Notebook on a nanobody against the omega subunit of bacterial RNA polymerase

The target was the omega subunit of DNA-directed RNA polymerase from Bacilli, a small subunit of the enzyme that transcribes bacterial genes; the chain used may be one domain of it. The binder was a nanobody of 126 residues. No binding measurement enters these notes: the structures and the outcomes alike were computed, and whether any of these designs really binds is unknown. Residues are numbered sequentially along each chain.

Target sequence: MLYPSIDNLLLKIDSKYSLVTVAAKRARYMQLENDKGVLPSYQSDKFVGKALEEIHAGKLVLQNDDK

Starting nanobody: QVQLVESGGGPVEAGGSLRLSCAASGRTFSINAMAWFRQAPGKEREFLSVLFRSGRRPSIADSVKGRFTMSRDPAKITVYLQMNGLKPEDTAVYYCAATTRNLDWVIVTDDGFDDWGQGTQVTVSS

Here is the predicted structure of the unmutated complex.
Amino acid sequence: MLYPSIDNLLLKIDSKYSLVTVAAKRARYMQLENDKGVLPSYQSDKFVGKALEEIHAGKLVLQNDDK
Amino acid sequence: QVQLVESGGGPVEAGGSLRLSCAASGRTFSINAMAWFRQAPGKEREFLSVLFRSGRRPSIADSVKGRFTMSRDPAKITVYLQMNGLKPEDTAVYYCAATTRNLDWVIVTDDGFDDWGQGTQVTVSS
Repeated sequence: MLYPSIDNLLLKIDSKYSLVTVAAKRARYMQLENDKGVLPSYQSDKFVGKALEEIHAGKLVLQNDDK
Repeated sequence: QVQLVESGGGPVEAGGSLRLSCAASGRTFSINAMAWFRQAPGKEREFLSVLFRSGRRPSIADSVKGRFTMSRDPAKITVYLQMNGLKPEDTAVYYCAATTRNLDWVIVTDDGFDDWGQGTQVTVSS
């Protein structure tokens, strides 16, 4: 994954574990539901990369993990 | 079925503050997240903030971060949007939205939310 950078994504999310987990869940949801995504275009051909782009753009928002 | 009713809108002078309320009724136990959106005339609906049922902190859109905050009452069926430093460009209809989807993420567009209020008008004069 060349884009978005992990450092830029951590500005949007509190934990790299939450980032990976939610990107995978969103990607699975997109695949299972034939969800075309919410951005006008994507750089990635892979659902996980698309989910990361959605997080970076502020369109995919995660529940905070404050435990 | 969840019904949402916004209140607290109205005219306000630039630099002023308003607090909007959104009261939920119906099957409120199934609400997983509540959000605020706004729509200015001739523009698309814009996401402002979201708060998950189990979450302690709202996620706030960059465009209003530092000026708007979101909170909820202890019963978690009423949410608030505190708007400070209001500008004429904040003039819009403000909508409350809710989703019952049991996910720890949400897409912050119209399609990401199942139930919507009728909206409350905020008009910021210069």

In its modelled pose, the starting nanobody used its second and third CDR loops to grip a helix of the target (Val22 to Tyr29) and a loop running from Gly58 to Asp66. In CDR3, the binder's Trp105 lay over target Val22, Arg26, Tyr29 and Leu60, while Ile107 sat against Arg26, Val38 and Leu60. Asp104 formed a salt bridge with target Lys25. The backbones of Asp104, Val106 and Val108 hydrogen-bonded to the backbones of target Gln63, Val61 and Lys59. In CDR2, Phe52 rested on Val61, Leu62 and Gln63, and Arg57 formed salt bridges with target Asp14 and Asp66. Framework Asp62 paired with target Lys12. This was the first incumbent.

The first variant carried two swaps, R57T and I107R. For this pair, binding to the target was predicted to deteriorate, so the starting design remained the incumbent. Arg57 had been paired with two target acids, and Ile107 had been in a largely nonpolar spot beside target Arg26. Neither new side chain could be placed reliably in the model. A positive charge brought near Arg26 probably suited that spot poorly, but the pair alone could not say which swap did the harm.

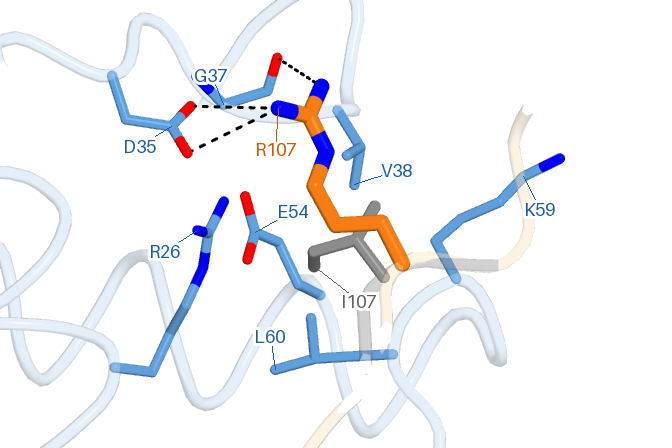
Close-up of I107R, with the old side chain in gray, the new one in orange and target residues Arg26, Asp35, Gly37, Val38, Glu54, Lys59 and Leu60 in blue. Only one of the repeated predictions is pictured each time, with dashes for its possible hydrogen bonds; some don't hold up in repeat predictions, and the text doesn't count them.

The next variant was S54L, in CDR2. S54L: no change in binding, by prediction, and the incumbent stood. The binder's Ser54 had only grazed target Gln63. Leu54 reached a little further, touching Gln63, Asn64 and Asp65, but all lightly. A greasy side chain probably gained little from such polar neighbors.

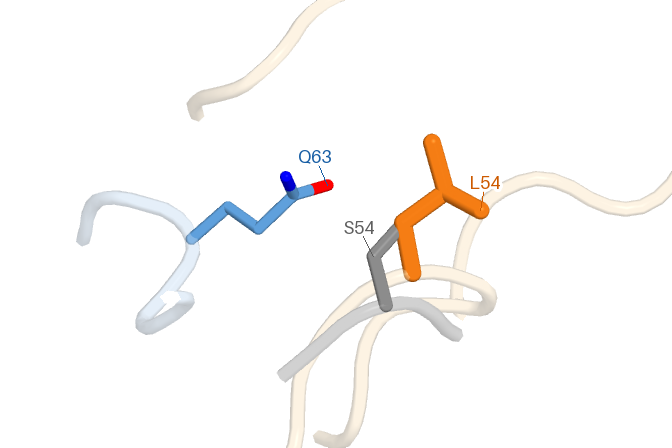
Close-up of S54L beside target residue Gln63.

The same position was then given a polar side chain, S54N. The predicted affinity class for S54N was unaltered, and the incumbent was kept. Asn54, like Ser54 before it, made only a glancing contact with target Gln63. With so little changed at the interface, a flat result was unsurprising.

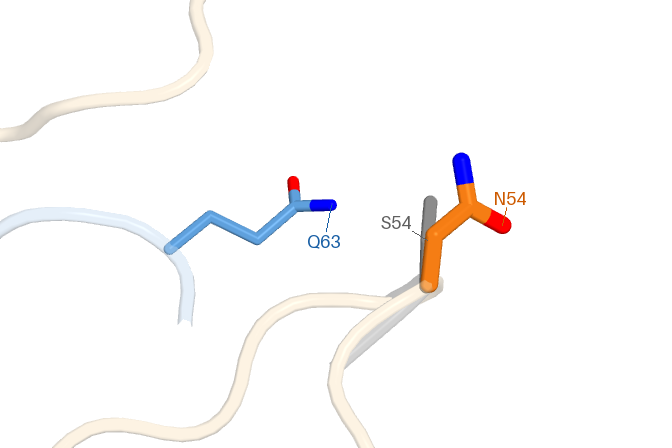
Close-up of S54N beside target residue Gln63.

Attention moved to CDR3 with the change L103H. Its predicted effect on the binder's hold on the target was tighter, and the L103H design became the incumbent. Leu103 had hardly met target Tyr29, whereas His103 lay firmly against it. The likely reason is that histidine's flat aromatic ring suited the tyrosine ring better than leucine's branched chain did.

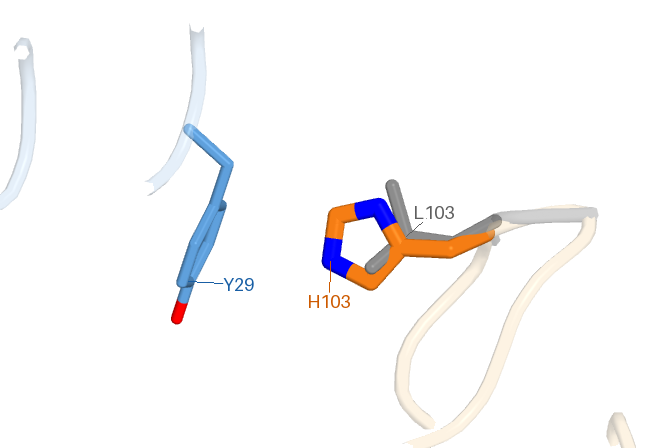
Close-up of L103H beside target residue Tyr29.

R57T was now tried by itself. The binder with R57T was predicted to match the incumbent, which was therefore retained. In this background Arg57 held a salt bridge with target Asp66. Thr57 gave that up, but its backbone hydrogen-bonded to Asn64 and Asp66 and its side chain rested on Asn64. Those contacts may have made up for the lost charge pair.

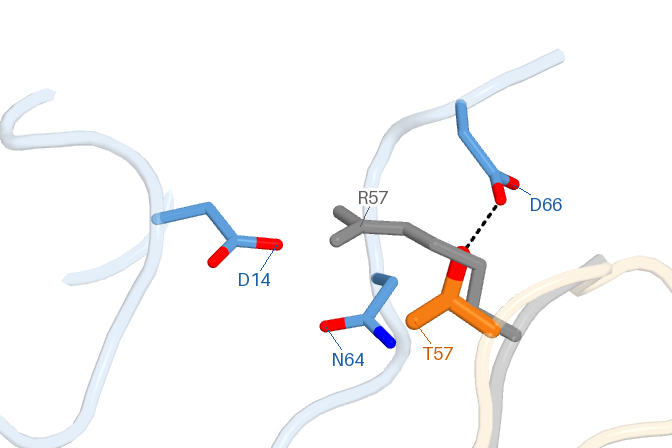
Close-up of R57T with target residues Asp14, Asn64 and Asp66.

R57T and I107R were next combined on the incumbent with His103. Status of the R57T, I107R variant: affinity predicted to be diminished versus the incumbent, which stayed in place. Thr57 again had backbone hydrogen bonds to target Asn64 and Asp66, with a further hydrogen bond to Asp66. Arg107 still touched Val38 and formed a salt bridge with target Asp35, but it also brought its positive charge close to target Arg26. Because R57T alone had been neutral in this same background, the loss pointed to I107R, probably through that repulsion and the loss of a nonpolar side chain.

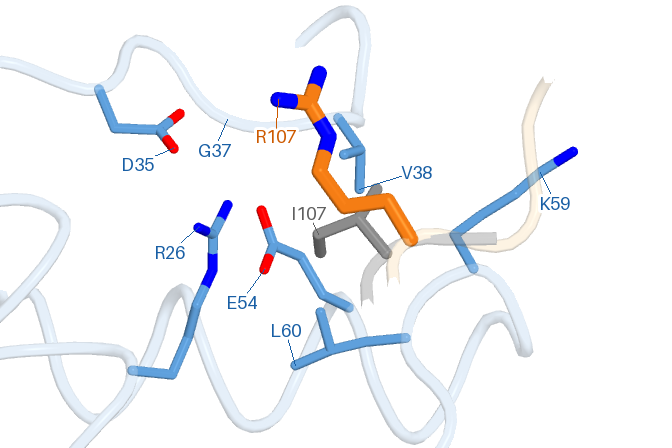
Close-up of I107R, made together with R57T, with target residues Arg26, Asp35, Gly37, Val38, Glu54, Lys59 and Leu60.

The following variant joined V50L in CDR2 to W105E in CDR3. For the V50L, W105E variant, binding to the target was predicted to deteriorate, and by a large margin; the incumbent was unchanged. Val50 had rested on target Val61, and Trp105 had covered Val22, Arg26, Tyr29 and Leu60. Neither replacement had a dependable position in the model. Glutamate cannot offer tryptophan's broad aromatic surface, which is a likely cause, though the two swaps were never separated.

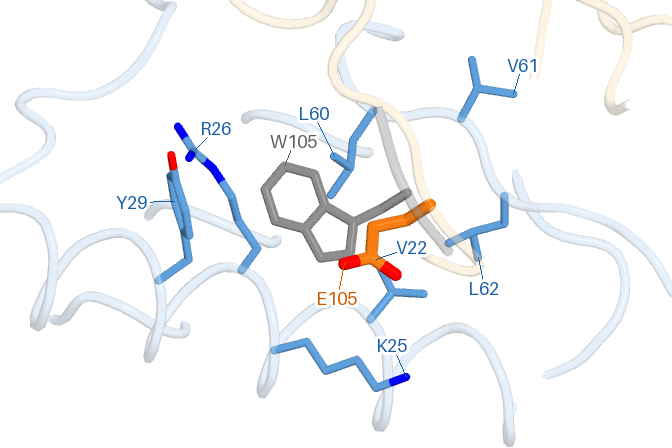
Close-up of W105E, made together with V50L, with target residues Val22, Lys25, Arg26, Tyr29, Leu60, Val61 and Leu62.

Two CDR2 swaps followed together, F52Y and R56N. F52Y, R56N: a better binder, as predicted, and the new incumbent. Phe52 had lain on target Leu62 and Gln63. Tyr52 kept both contacts and added a side-chain hydrogen bond to the backbone of Val61. Arg56 had rested on target Lys67, an awkward partner for another positive charge, while Asn56 made a backbone hydrogen bond to Asp66. Some contacts were lost elsewhere, including the salt bridge from Arg57 to Asp66 and the backbone pairing of Asp104 with Gln63. The gain probably came from added polar contacts, but it belonged to the pair, not to either swap.

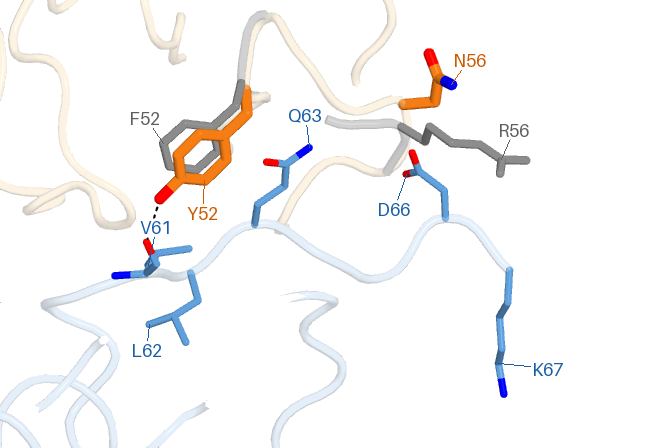
Close-up of F52Y and R56N with target residues Val61, Leu62, Gln63, Asp66 and Lys67.

At the edge of CDR3, D104E lengthened an acidic side chain. The predicted affinity class for D104E was improved, and this design took over as the incumbent. Asp104 had held a salt bridge with target Lys25. Glu104 held it too, and also reached target Tyr17. The extra length, with the charge unchanged, is the plausible reason. The binder's Ile107 no longer touched Leu60 in this model, evidently without cancelling the benefit.

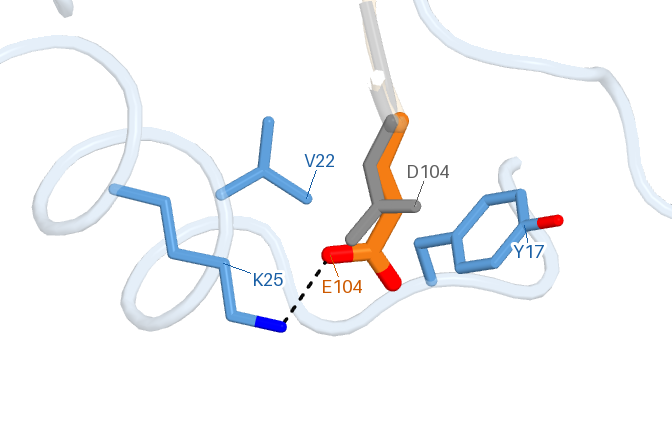
Close-up of D104E with target residues Tyr17, Val22 and Lys25.

Change: I107V, a small trim in CDR3. Its predicted effect on the binder's hold on the target was much looser, and the incumbent was kept. Ile107 had rested on target Val38, and Val107 still did. Valine is smaller and may have filled the spot less well. The listed contacts do not explain so large a drop, however, since some hydrogen bonds to the target loop were lost while others appeared.

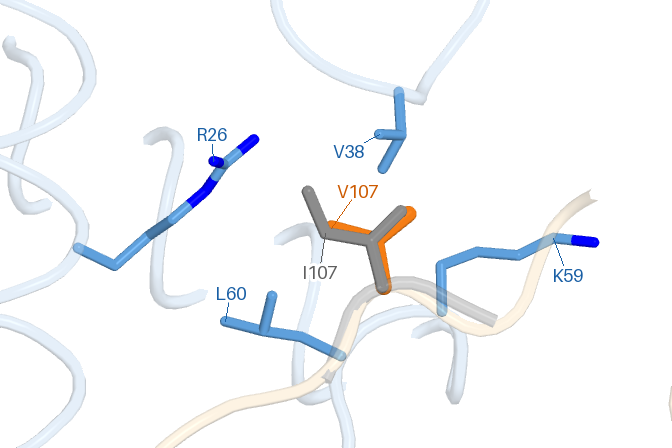
Close-up of I107V with target residues Arg26, Val38, Lys59 and Leu60.

I107R was then made alone. The binder with I107R was predicted to underperform the incumbent by a wide margin, so nothing was carried forward. Arg107 kept contact with target Val38 and gained a salt bridge with Asp35, yet it again stood near the positive Arg26. One favorable charge pair apparently did not pay for that repulsion and the lost nonpolar character. This single swap supported the suspicion raised by the two earlier pairs.

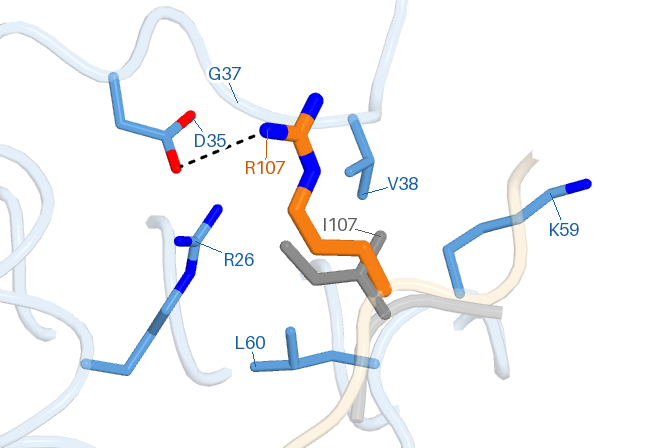
Close-up of I107R with target residues Arg26, Asp35, Gly37, Val38, Lys59 and Leu60.

Y52F put the original phenylalanine back into the incumbent. Status of Y52F: affinity predicted to be far below that of the incumbent, which kept Tyr52. Phe52 still lay on target Leu62 and Gln63 but lost the side-chain hydrogen bond to Val61's backbone. Backbone hydrogen bonds from the binder's Ser54, Asn56 and Pro58 to the target loop disappeared as well. Since the two side chains differ only by a hydroxyl group, that group probably mattered here.

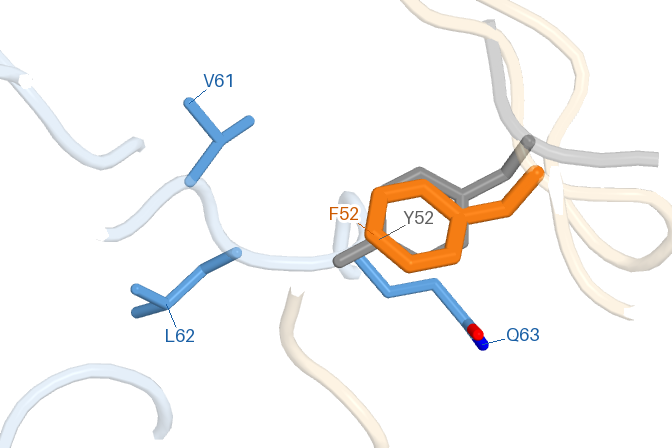
Close-up of Y52F with target residues Val61, Leu62 and Gln63.

Y52L tested a nonpolar side chain without a ring. For the Y52L variant, binding to the target was predicted to deteriorate greatly, and the incumbent remained. Leu52 kept only the contact with target Gln63, losing both Leu62 and the hydrogen bond to Val61. The binder's Ser59 moved into contact with Val61, which was evidently not enough. Leucine lacks both the ring and the hydroxyl, a reasonable explanation for the drop.

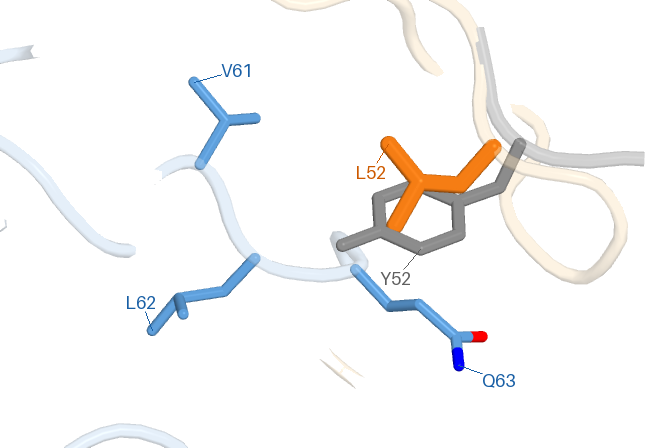
Close-up of Y52L with target residues Val61, Leu62 and Gln63.

V106K was next, in the middle of CDR3. V106K: a much worse binder, by prediction, and it was set aside. Val106 had paired backbone to backbone with target Val61. Lys106 could not be positioned reliably, so the model does not show what became of that pairing. A long, charged side chain in place of a compact nonpolar one may have disturbed it.

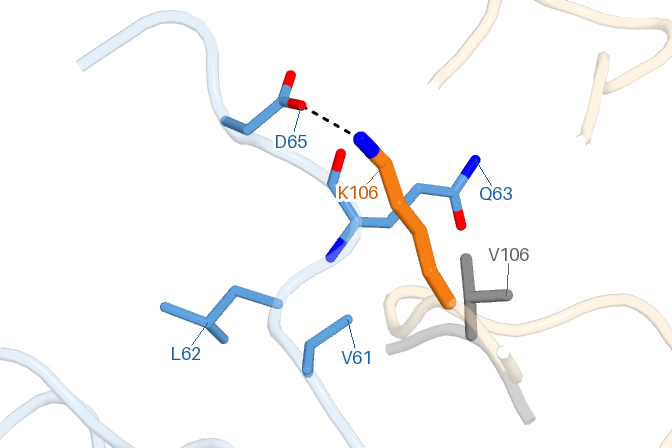
Close-up of V106K with target residues Val61, Leu62, Gln63 and Asp65.

Two lysines then entered CDR2 together, Y52K and S59K. The predicted affinity class for Y52K, S59K was severely compromised, leaving the incumbent as it was. Lys52 touched target Gln63, hydrogen-bonded to the backbone of Leu62 and formed a salt bridge with Asp65, but the tyrosine's bond to Val61 was gone. Ser59 had hydrogen-bonded to target Asn64; Lys59 rested on Val61 instead. The new charge pair probably did not replace what tyrosine had supplied, although the share due to S59K is unknown.

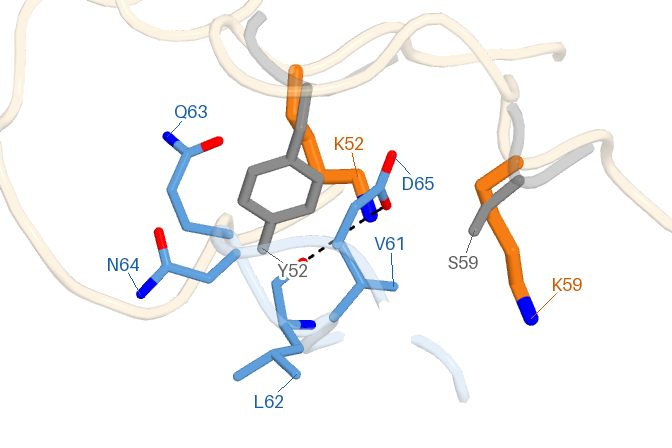
Close-up of Y52K and S59K with target residues Val61, Leu62, Gln63, Asn64 and Asp65.

Change: V108Y with T109P, at neighboring CDR3 positions. The predicted effect on the binder's hold on the target was far looser, and the incumbent stayed. Val108 had paired with the backbone of target Lys59 and rested on Lys59 and Val61, while Thr109 had only skimmed Lys59. Neither new residue had a trustworthy placement. Tyrosine is much bulkier than valine and proline stiffens the backbone, so either could have upset this stretch; the pair does not say which did.

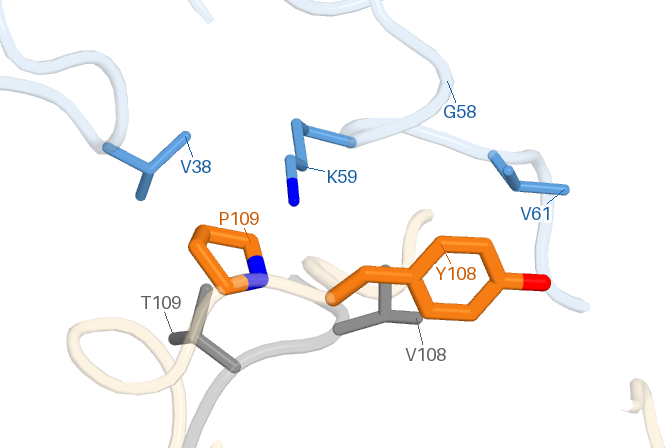
Close-up of V108Y and T109P with target residues Val38, Gly58, Lys59 and Val61.

The next variant paired R57Y with I107Q. The binder with R57Y, I107Q was predicted to underperform the incumbent, which was retained. Arg57 had held a salt bridge with target Asp14 and several hydrogen bonds along Asn64, Asp65 and Asp66. Tyr57 kept contact with Asn64 and bonded through its side chain to the backbone of Lys67, but lost the charge pair. Gln107 still touched Val38, though as a polar side chain it probably suited that spot less well than isoleucine. The blame could not be divided.

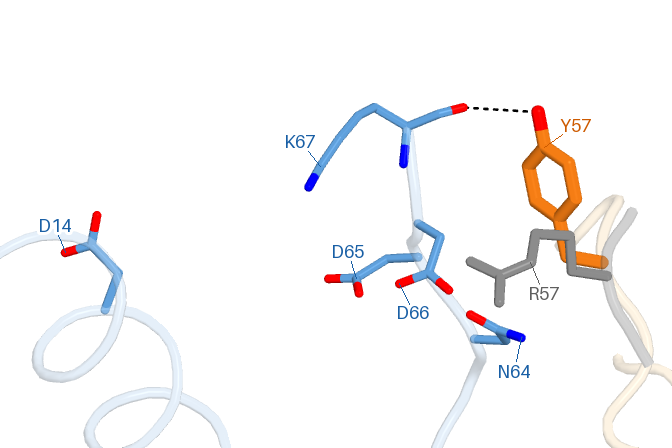
Close-up of R57Y, made together with I107Q, with target residues Asp14, Asn64, Asp65, Asp66 and Lys67.

I107Y offered a large aromatic side chain at the same CDR3 position. Status of I107Y: affinity predicted to be greatly diminished versus the incumbent, which was not replaced. Ile107 had rested on target Val38; Tyr107 had no reliable position. Its size is the likeliest difficulty, though without a dependable pose this stays a guess.

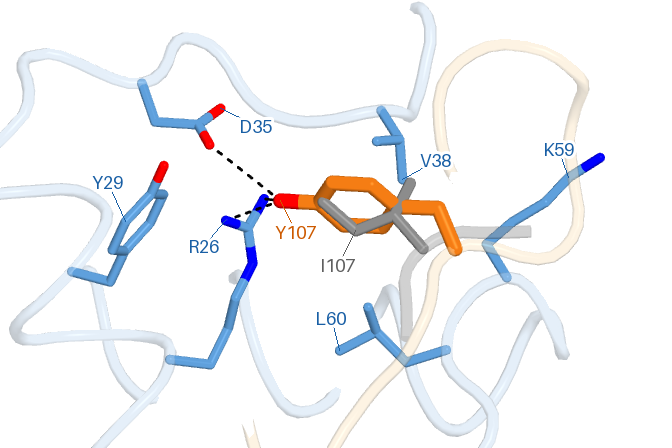
Close-up of I107Y with target residues Arg26, Tyr29, Asp35, Val38, Lys59 and Leu60.

The overall best was therefore the D104E design, which carried L103H, F52Y, R56N and D104E together. It was predicted to bind far better than the starting nanobody.

Final nanobody: QVQLVESGGGPVEAGGSLRLSCAASGRTFSINAMAWFRQAPGKEREFLSVLYRSGNRPSIADSVKGRFTMSRDPAKITVYLQMNGLKPEDTAVYYCAATTRNHEWVIVTDDGFDDWGQGTQVTVSS

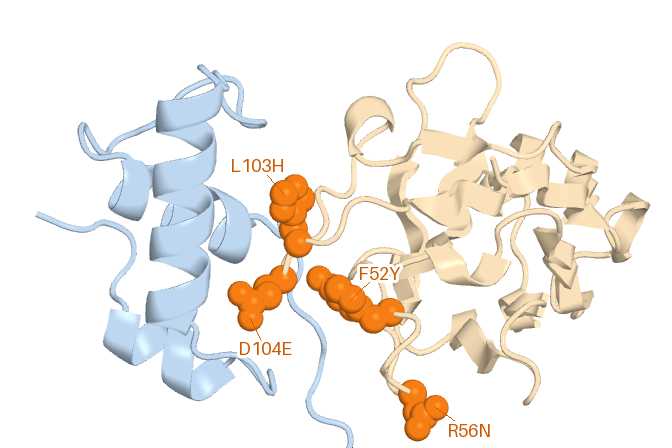
The whole final complex, with the target in pale blue, the binder in pale orange and the side chains that differ from the start as orange spheres.

Taken together, the predictions favor a binder that lays CDR3 along the target's helix and Val38 while CDR2 follows the loop from Val61 to Asp66. Position 52 carried much of the interface and favored tyrosine, with its ring on Leu62 and Gln63 and its side chain bonded to Val61's backbone. Phenylalanine and leucine each cost a great deal there, as did lysine when paired with S59K. Position 107 favored isoleucine: valine, arginine and tyrosine were all far worse alone, and glutamine was worse alongside R57Y. The spot seems to want a nonpolar side chain of just that size, and a positive charge near Arg26 is best avoided.

Position 103 favored an aromatic histidine against Tyr29, and position 104 a glutamate long enough to reach both Lys25 and Tyr17. Valine at 106 is worth keeping, since lysine was far worse. Tryptophan at 105 and valine at 108 also look worth keeping, but with less certainty, because each was changed only alongside another residue. Asparagine at 56 came with a gain that cannot be assigned to it. Position 54 tolerated leucine and asparagine, and position 57 tolerated threonine, all in earlier backgrounds, so these look like the freer places to vary.